# Mutating a minibinder against a nematode globin

A methionine projects from a helix of the target, a globin domain-containing protein from Rhabditida, offering a flexible, nonpolar side chain among several glutamines. The site also includes an arginine-bearing loop and an acidic patch. All structures and binding outcomes described here come from computation, not experiment.

Target sequence: MVNVDLLKKHASQYKLTRDTAGEYHKQLFTLHPEIAKYYDAEDIDPDSIPKAQKFIMLGQQELQFFFRLPDVVDNERQWRSALSSFKETFGDNNVPMSEFNKVTDAFLAAMQKNAGGVTPEQKKEWEELLAKAYADMKTWGWY

Starting 63-residue minibinder: MSKKEKREAVVLALIKYYLKHPEAFSKEEEKELMRAIDKQFSDDDELFEKLSKIFRKVKRLKQ

This is the structural model for those sequences.
């Protein structure tokens, strides 16, 4: 069972603002440059991503989705609804759902920078939560 | 649903529409939406009145 209280607390440490909203995509394109093509960002230096209005907006959306997951993982209907939002966002950007397996290290890197760091226990619990998300979406046939 | 939760939902709905249809937003509307990201947990009634106007416009465009 994922330690939802630990993850809720860790998520609350991320002050989501215009200055921090773009960090997830900066990390995503740094760690997985092949994903940048779906966002028309192949020619953008990842260090410039947090300044781009598109990625501030998209980052606000995606980080809120991540932060909602610990709140809903124990309620199957809400869990499926929350993951449905990820699926919709990937579809809107023409990102194959199979690329979801690349989000965990990017998300953790953003948490390391903007949520006071990531302890080994926090890392393990986020990895377990997102692995469950990946497995459930596969079971549901979404990829 | 709390006042804060309703305002967060409006901001997220506007962001979602903006990402698909940026051309539907004036430069001033873009700036208001960007300000909302910094203030999504604030009690800035003037800002959210402006966002409500944008939200009503977006709802008409979706019809």
């Amino acid at each position: 069972m994922v330690n939802v209280d630990l993850l809720k607390k860790h998520a609350s440490q991320y002050k989501l603002t215009r200055d921090t909203a773009g960090e997830y995509h900066k990390q995503l394109f740094t760690l997985h440059p092949e994903i940048a093509k779906y966002y028309d960002a192949e020619d953008i230096d990842p260090d410039s991503i947090p300044k781009a209005q598109k990625f501030i907006m998209l980052g606000q959306q995606e980080l809120q989705f991540f932060f909602r997951l610990p709140d809903v993982v124990d309620n199957e209907r809400q869990w499926r609804s929350a993951l449905s939002s990820f699926k919709e966002t990937f579809g809107d950007n023409n990102v194959p759902m199979s690329e979801f397996n690349k989000v965990t290290d990017a998300f953790l890197a953003a948490m390391q920078k903007n949520a006071g760091g990531v302890t080994p226990e926090q890392k393990k619990e986020w990895e377990e939560l997102l692995a469950k998300a990946y497995a459930d979406m596969k079971t549901w046939g979404w990829y | 649903m709390s006042k804060k939760e309703k305002r967060e939902a409006v901001v997220l709905a506007l962001i979602k529409y903006y990402l698909k249809h940026p051309e539907a937003f004036s430069k001033e509307e873009e700036k208001e939406l960007m300000r909302a990201i910094d203030k999504q947990f604030s009690d800035d009634d003037e800002l959210f009145e402006k966002l409500s106007k944008i939200f009503r416009k977006v709802k008409r465009l979706k019809q």

At the outset, binder Ile15, Tyr18 and Leu19 of helix 1 and Leu33 and Met34 of helix 2 surround that methionine, Met57. Binder Lys16 and Lys20 pair with target Glu88 and Asp92, while Ile37, Asp38 and Gln40 meet the target loop from Leu16 to Arg18. Each step mutates the current lead, the best binder design so far, and is judged against it.

## Step 1: Glu30→Ile

With Glu30→Ile in helix 2, predicted affinity rises sharply, and the variant becomes the current lead. Both side chains only graze target Gln53 and Met57, and binder Ile37 loses its contact with Arg18, so the contacts do not explain the gain. Removing a charge beside a nonpolar patch may help.

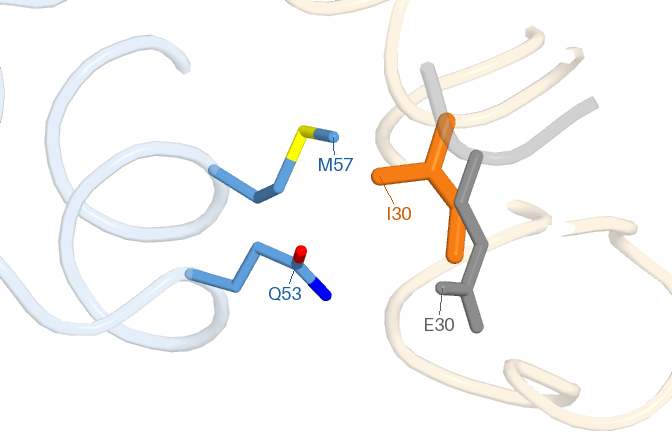
Glu30→Ile beside target Gln53 and Met57, with the old side chain gray, the new one orange and target residues blue. The close-ups each come from a single predicted structure, whose polar contacts are dashed; the description keeps to bonds found in a majority of the models.

## Step 2: Tyr18→Gln and Ile30→His

If Tyr18→Gln and Ile30→His are made, the current lead is predicted to remain by far the better binder. No reliable bound arrangement emerges. Tyr18 hydrogen-bonds to target Gln53 and covers Met57, so losing both its ring and the isoleucine plausibly strips away nonpolar surface, though their effects cannot be separated.

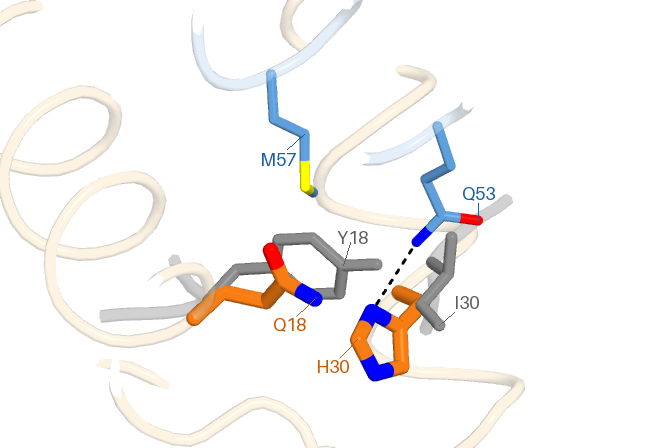
Tyr18→Gln and Ile30→His with target Gln53 and Met57.

## Step 3: Ile37→Val

The Ile37→Val variant has lower predicted affinity than the current lead and is dropped. This helix 2 position keeps its contacts with target Thr17 and Gln60 and adds Arg18 and Ile56. The wider set of neighbours does not explain the loss; perhaps the smaller valine fills the space less snugly.

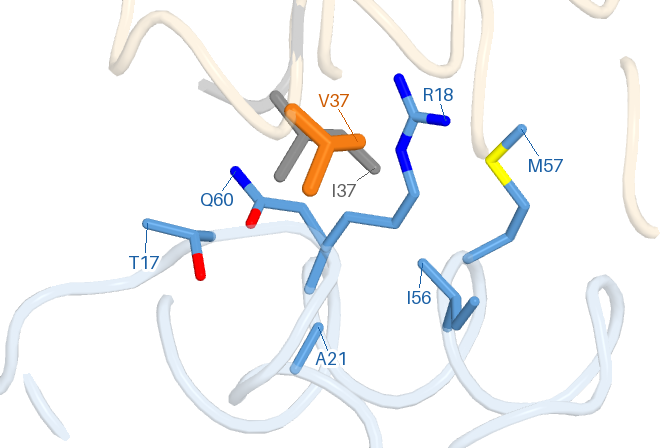
Ile37→Val among target Thr17, Arg18, Ile56 and Gln60.

## Step 4: Met34→Tyr and Ser52→Lys

Together, Met34→Tyr and Ser52→Lys raise predicted affinity, and both are carried forward. Tyr34 rests against target Arg18, Ile56 and Met57, as the methionine does, but gives up Gln53. Position 52, in helix 3, has no lasting target contact in either form. A broad aromatic face at 34 is the likelier cause, but neither mutation is tested alone.

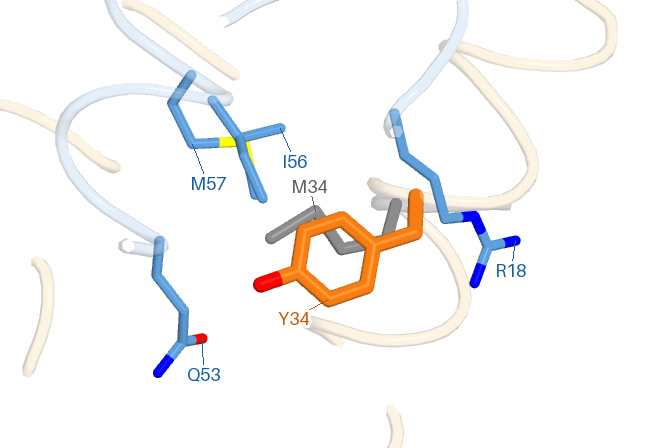
Met34→Tyr with target Arg18, Gln53, Ile56 and Met57.

## Step 5: Leu19→Val

The binding prediction for Leu19→Val is a large loss, so leucine stays. From helix 1 it spans target Met57 and Leu58, whereas valine touches only Leu58 here. The shorter side chain probably fits this hydrophobic surface less well.

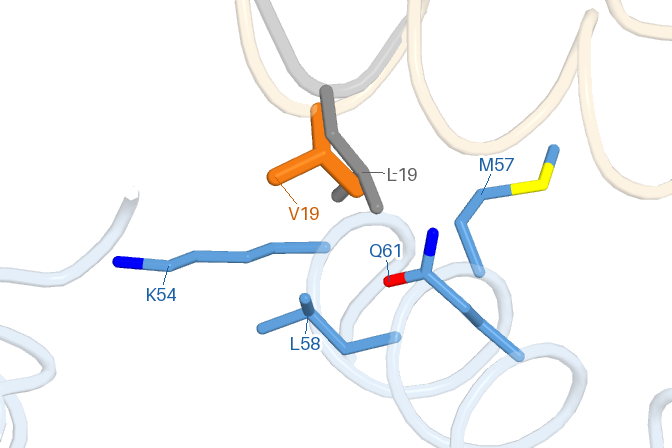
Leu19→Val facing target Lys54, Met57, Leu58 and Gln61.

## Step 6: Leu33→Val

Computed affinity following Leu33→Val turns out lower, and the current lead stands. Both residues lie against target Met57, so no lost partner accounts for the decline. Valine's smaller volume, or the lower helix propensity of a β-branched residue, may be responsible.

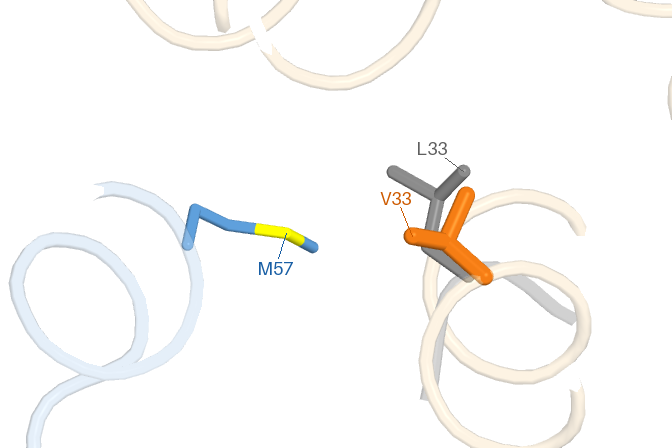
Leu33→Val next to target Met57.

## Step 7: Asp38→Asn and Gln40→Tyr

With Asp38→Asn and Gln40→Tyr, predicted affinity falls steeply, and neither is kept. The variant cannot be placed on the target with confidence. In the current lead, Asp38 lies against target Arg18, forming a salt bridge and a hydrogen bond to its backbone, while loop residue Gln40 brushes Leu16, Gln60 and Gln64. Neutral asparagine cannot supply the salt bridge, although the bulky tyrosine could also be at fault.

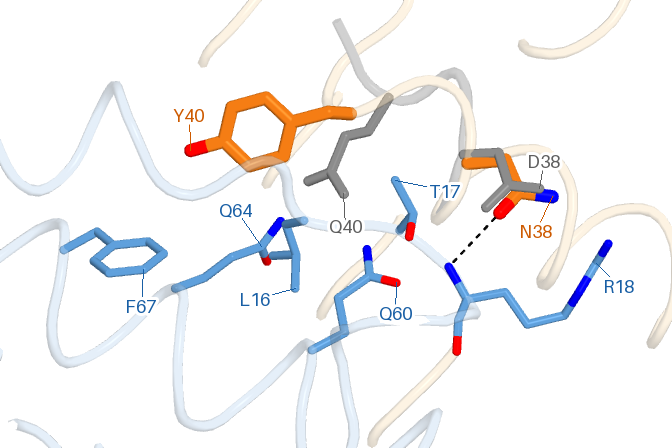
Asp38→Asn and Gln40→Tyr near target Leu16, Arg18, Gln60 and Gln64.

## Step 8: Ile30→Lys and Leu33→Ile

If Ile30→Lys and Leu33→Ile are introduced, the current lead is expected to bind far better than the variant, which is discarded. Its placement on the target is uncertain. Ile30 by now sits against target Gln53, and Leu33 against Met57. Returning a charge to position 30 may be costly, in keeping with step 1, but the altered branching at 33 may contribute.

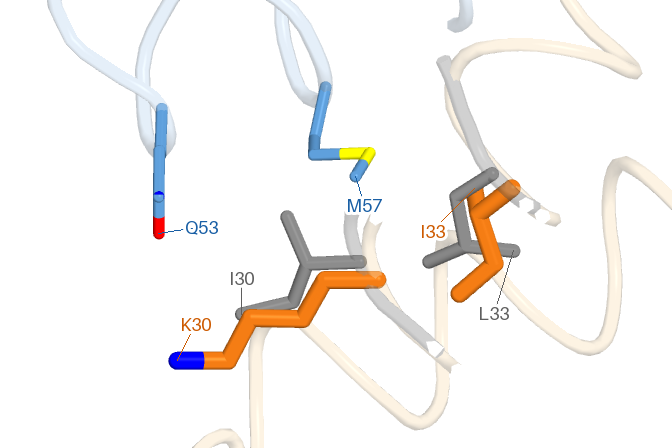
Ile30→Lys and Leu33→Ile with target Gln53 and Met57.

## Step 9: Leu12→Met

The Leu12→Met variant has higher predicted affinity and takes over as the current lead. Leucine at this helix 1 position scarcely reaches target Gln64, whereas methionine settles against both Gln61 and Gln64. Its longer, unbranched chain presumably follows the glutamines' methylene groups, which offer packing surface despite their polar tips.

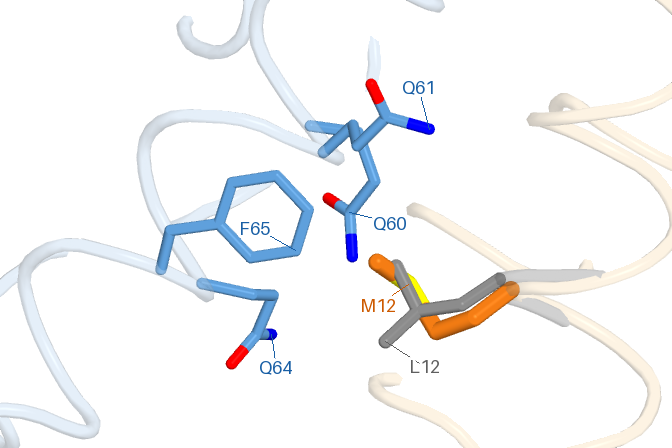
Leu12→Met alongside target Gln60, Gln61, Gln64 and Phe65.

## Step 10: Lys31→Glu

Lys31→Glu leaves predicted affinity essentially unchanged and is not adopted. The helix 2 lysine has no consistent target partner, while glutamate forms a salt bridge with target Arg18. The cost of desolvating the charges may cancel the benefit, particularly as binder Asp38 already pairs with this arginine.

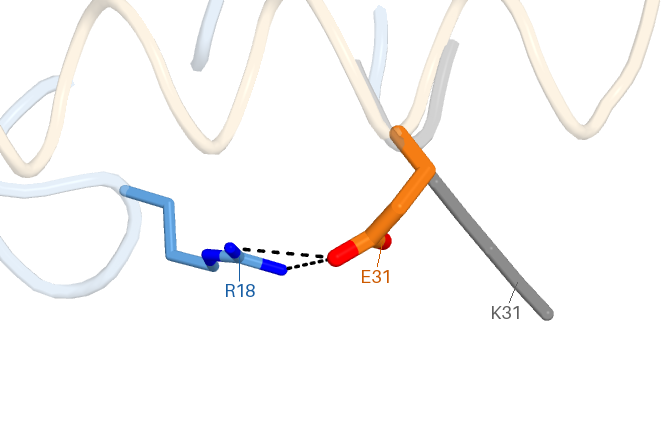
Lys31→Glu near target Arg18.

## Step 11: Leu33→Gln

For Leu33→Gln, the computed verdict is a heavy loss of binding, and leucine is retained. Its contact with target Met57 gives way to a model with no dependable binding mode. Glutamine is of similar size, which suggests that a polar amide is poorly tolerated in this hydrophobic cluster.

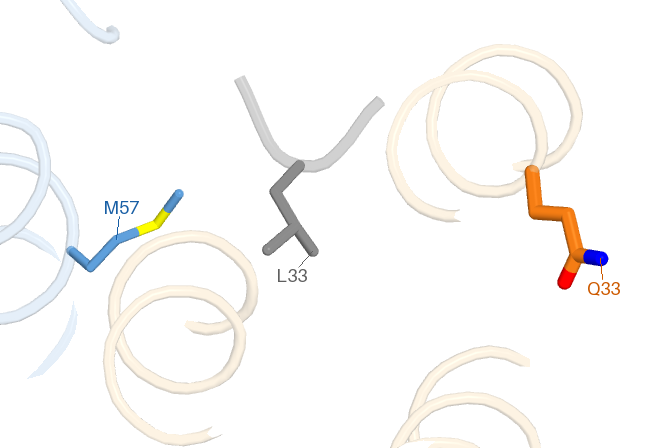
Leu33→Gln by target Met57, with the variant superimposed on the earlier design's pose.

## Step 12: Gln40→Asn

Modelled affinity after Gln40→Asn proves lower, so glutamine remains. In the current lead, Gln40 rests on target Leu16 and hydrogen-bonds to its backbone; asparagine holds no stable contact. It carries the same amide on a chain shorter by a methylene, so the likely problem is reach.

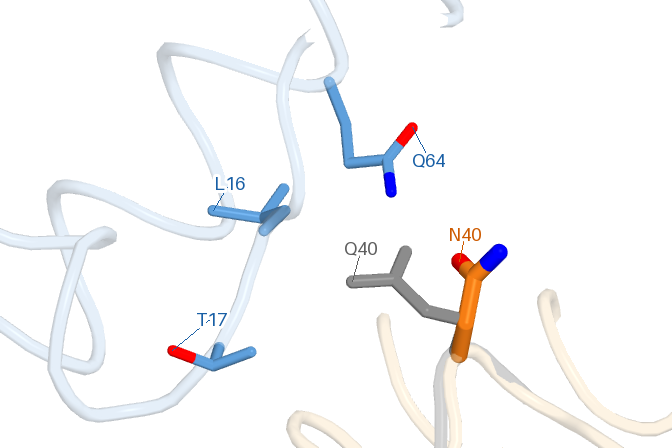
Gln40→Asn with target Leu16, Thr17 and Gln64.

## Step 13: Ile15→Lys

With Ile15→Lys, predicted affinity drops markedly, and the mutation is rejected. Ile15 nestles against target Met57 and Gln60, whereas the lysine variant yields no trustworthy complex. Lysine would probably have to bury its charge here without a compensating partner.

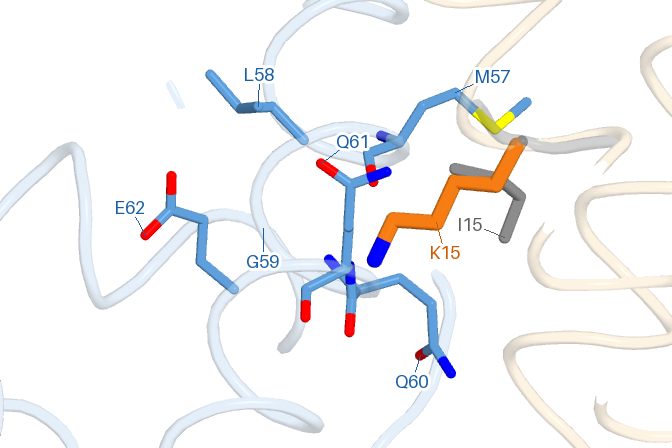
Ile15→Lys near target Met57, Gln60 and Gln61, with the variant overlaid on the earlier design's pose.

## Step 14: Tyr34→Trp

If Tyr34→Trp goes ahead, the current lead is predicted to be much the stronger binder, so tyrosine is kept. Tryptophan still meets target Arg18 and Met57 but exchanges Ile56 for Gln53, and binder Gln40 stops packing against Leu16. The larger ring system may fit poorly between the target's helix and loop, disturbing nearby contacts.

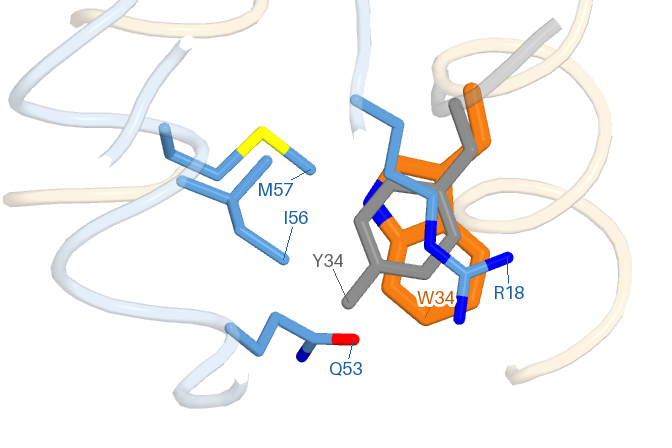
Tyr34→Trp among target Arg18, Gln53, Ile56 and Met57.

## Step 15: Leu19→Val

The Leu19→Val variant, now made with Met12 present, again has far lower predicted affinity and is set aside. This time valine keeps both target Met57 and Leu58. Binder Lys20 gains a salt bridge to Glu88 and Tyr34 a hydrogen bond to Gln53, while Gln40 loses its packing with Leu16. Losing the Met57 contact therefore cannot explain both valine results; looser packing or a less stable helix could.

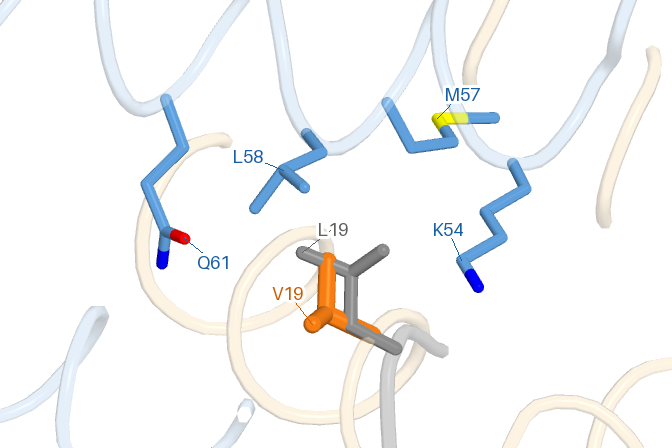
Leu19→Val with target Lys54, Met57, Leu58 and Gln61.

## Step 16: Lys16→Ala and Leu33→Ile

Combining Lys16→Ala and Leu33→Ile lowers predicted affinity, and neither is carried forward. Ala16 forfeits the salt bridge to target Glu88 and only skims Gln61, which binder Leu19 now also contacts. Ile33 stays against Met57. The missing charge pair is a plausible cause, but isoleucine's shape may matter too. The milder loss than in step 8, which shares Ile33, hints that Lys30 does harm there.

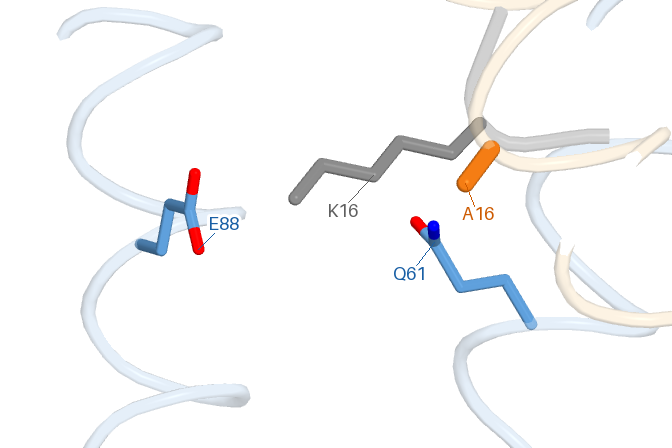
Lys16→Ala with target Gln61 and Glu88.

## Step 17: Arg35→Tyr

The binding prediction for Arg35→Tyr is a large loss, leaving the current lead in place. Either residue at this helix 2 position makes only glancing contact with target Arg18, and binder Tyr34 even gains a hydrogen bond to Gln53. The contacts leave the result unexplained, although arginine may support the binder's own helix.

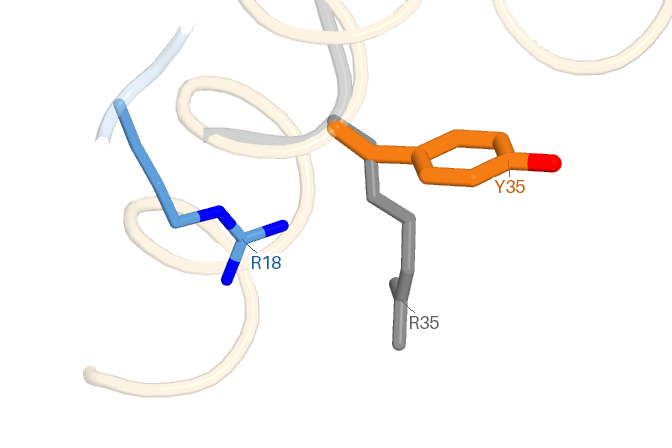
Arg35→Tyr beside target Arg18.

## The design with Leu12→Met, Glu30→Ile, Met34→Tyr and Ser52→Lys

The best design overall is the one reached in step 9. It is predicted to bind far better than the starting minibinder, and its interface is modelled with confidence.

Final sequence: MSKKEKREAVVMALIKYYLKHPEAFSKEEIKELYRAIDKQFSDDDELFEKLKKIFRKVKRLKQ

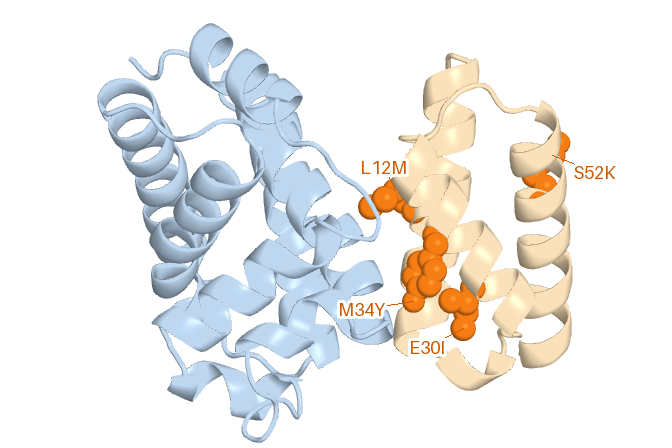
The final complex, with the target pale blue, the binder pale orange and side chains that differ from the start as orange spheres.

## What this target wants from a binder

The predictions favor a hydrophobic enclosure for target Met57, built from binder Ile15, Tyr18, Leu19, Leu33 and Tyr34. Shape matters within it: leucine is preferred to valine at 19 and 33, and tyrosine to tryptophan at 34. At its edges, the models favor isoleucine at 30 and 37, and a long, flexible methionine at 12 against target Gln61 and Gln64.

Around this core, the favored design keeps an acidic Asp38 for target Arg18, a Gln40 long enough to reach the Leu16 backbone, and lysines at 16 and 20 opposite Glu88 and Asp92, although none of these salt bridges is tested in isolation. Binder Arg35 is also worth preserving despite its slight contact.

The predictions argue against placing charges or polar amides beside Met57, shortening the side chains that already fit, or enlarging the ring at 34. An extra salt bridge or hydrogen bond is not, by itself, a sign of higher predicted affinity.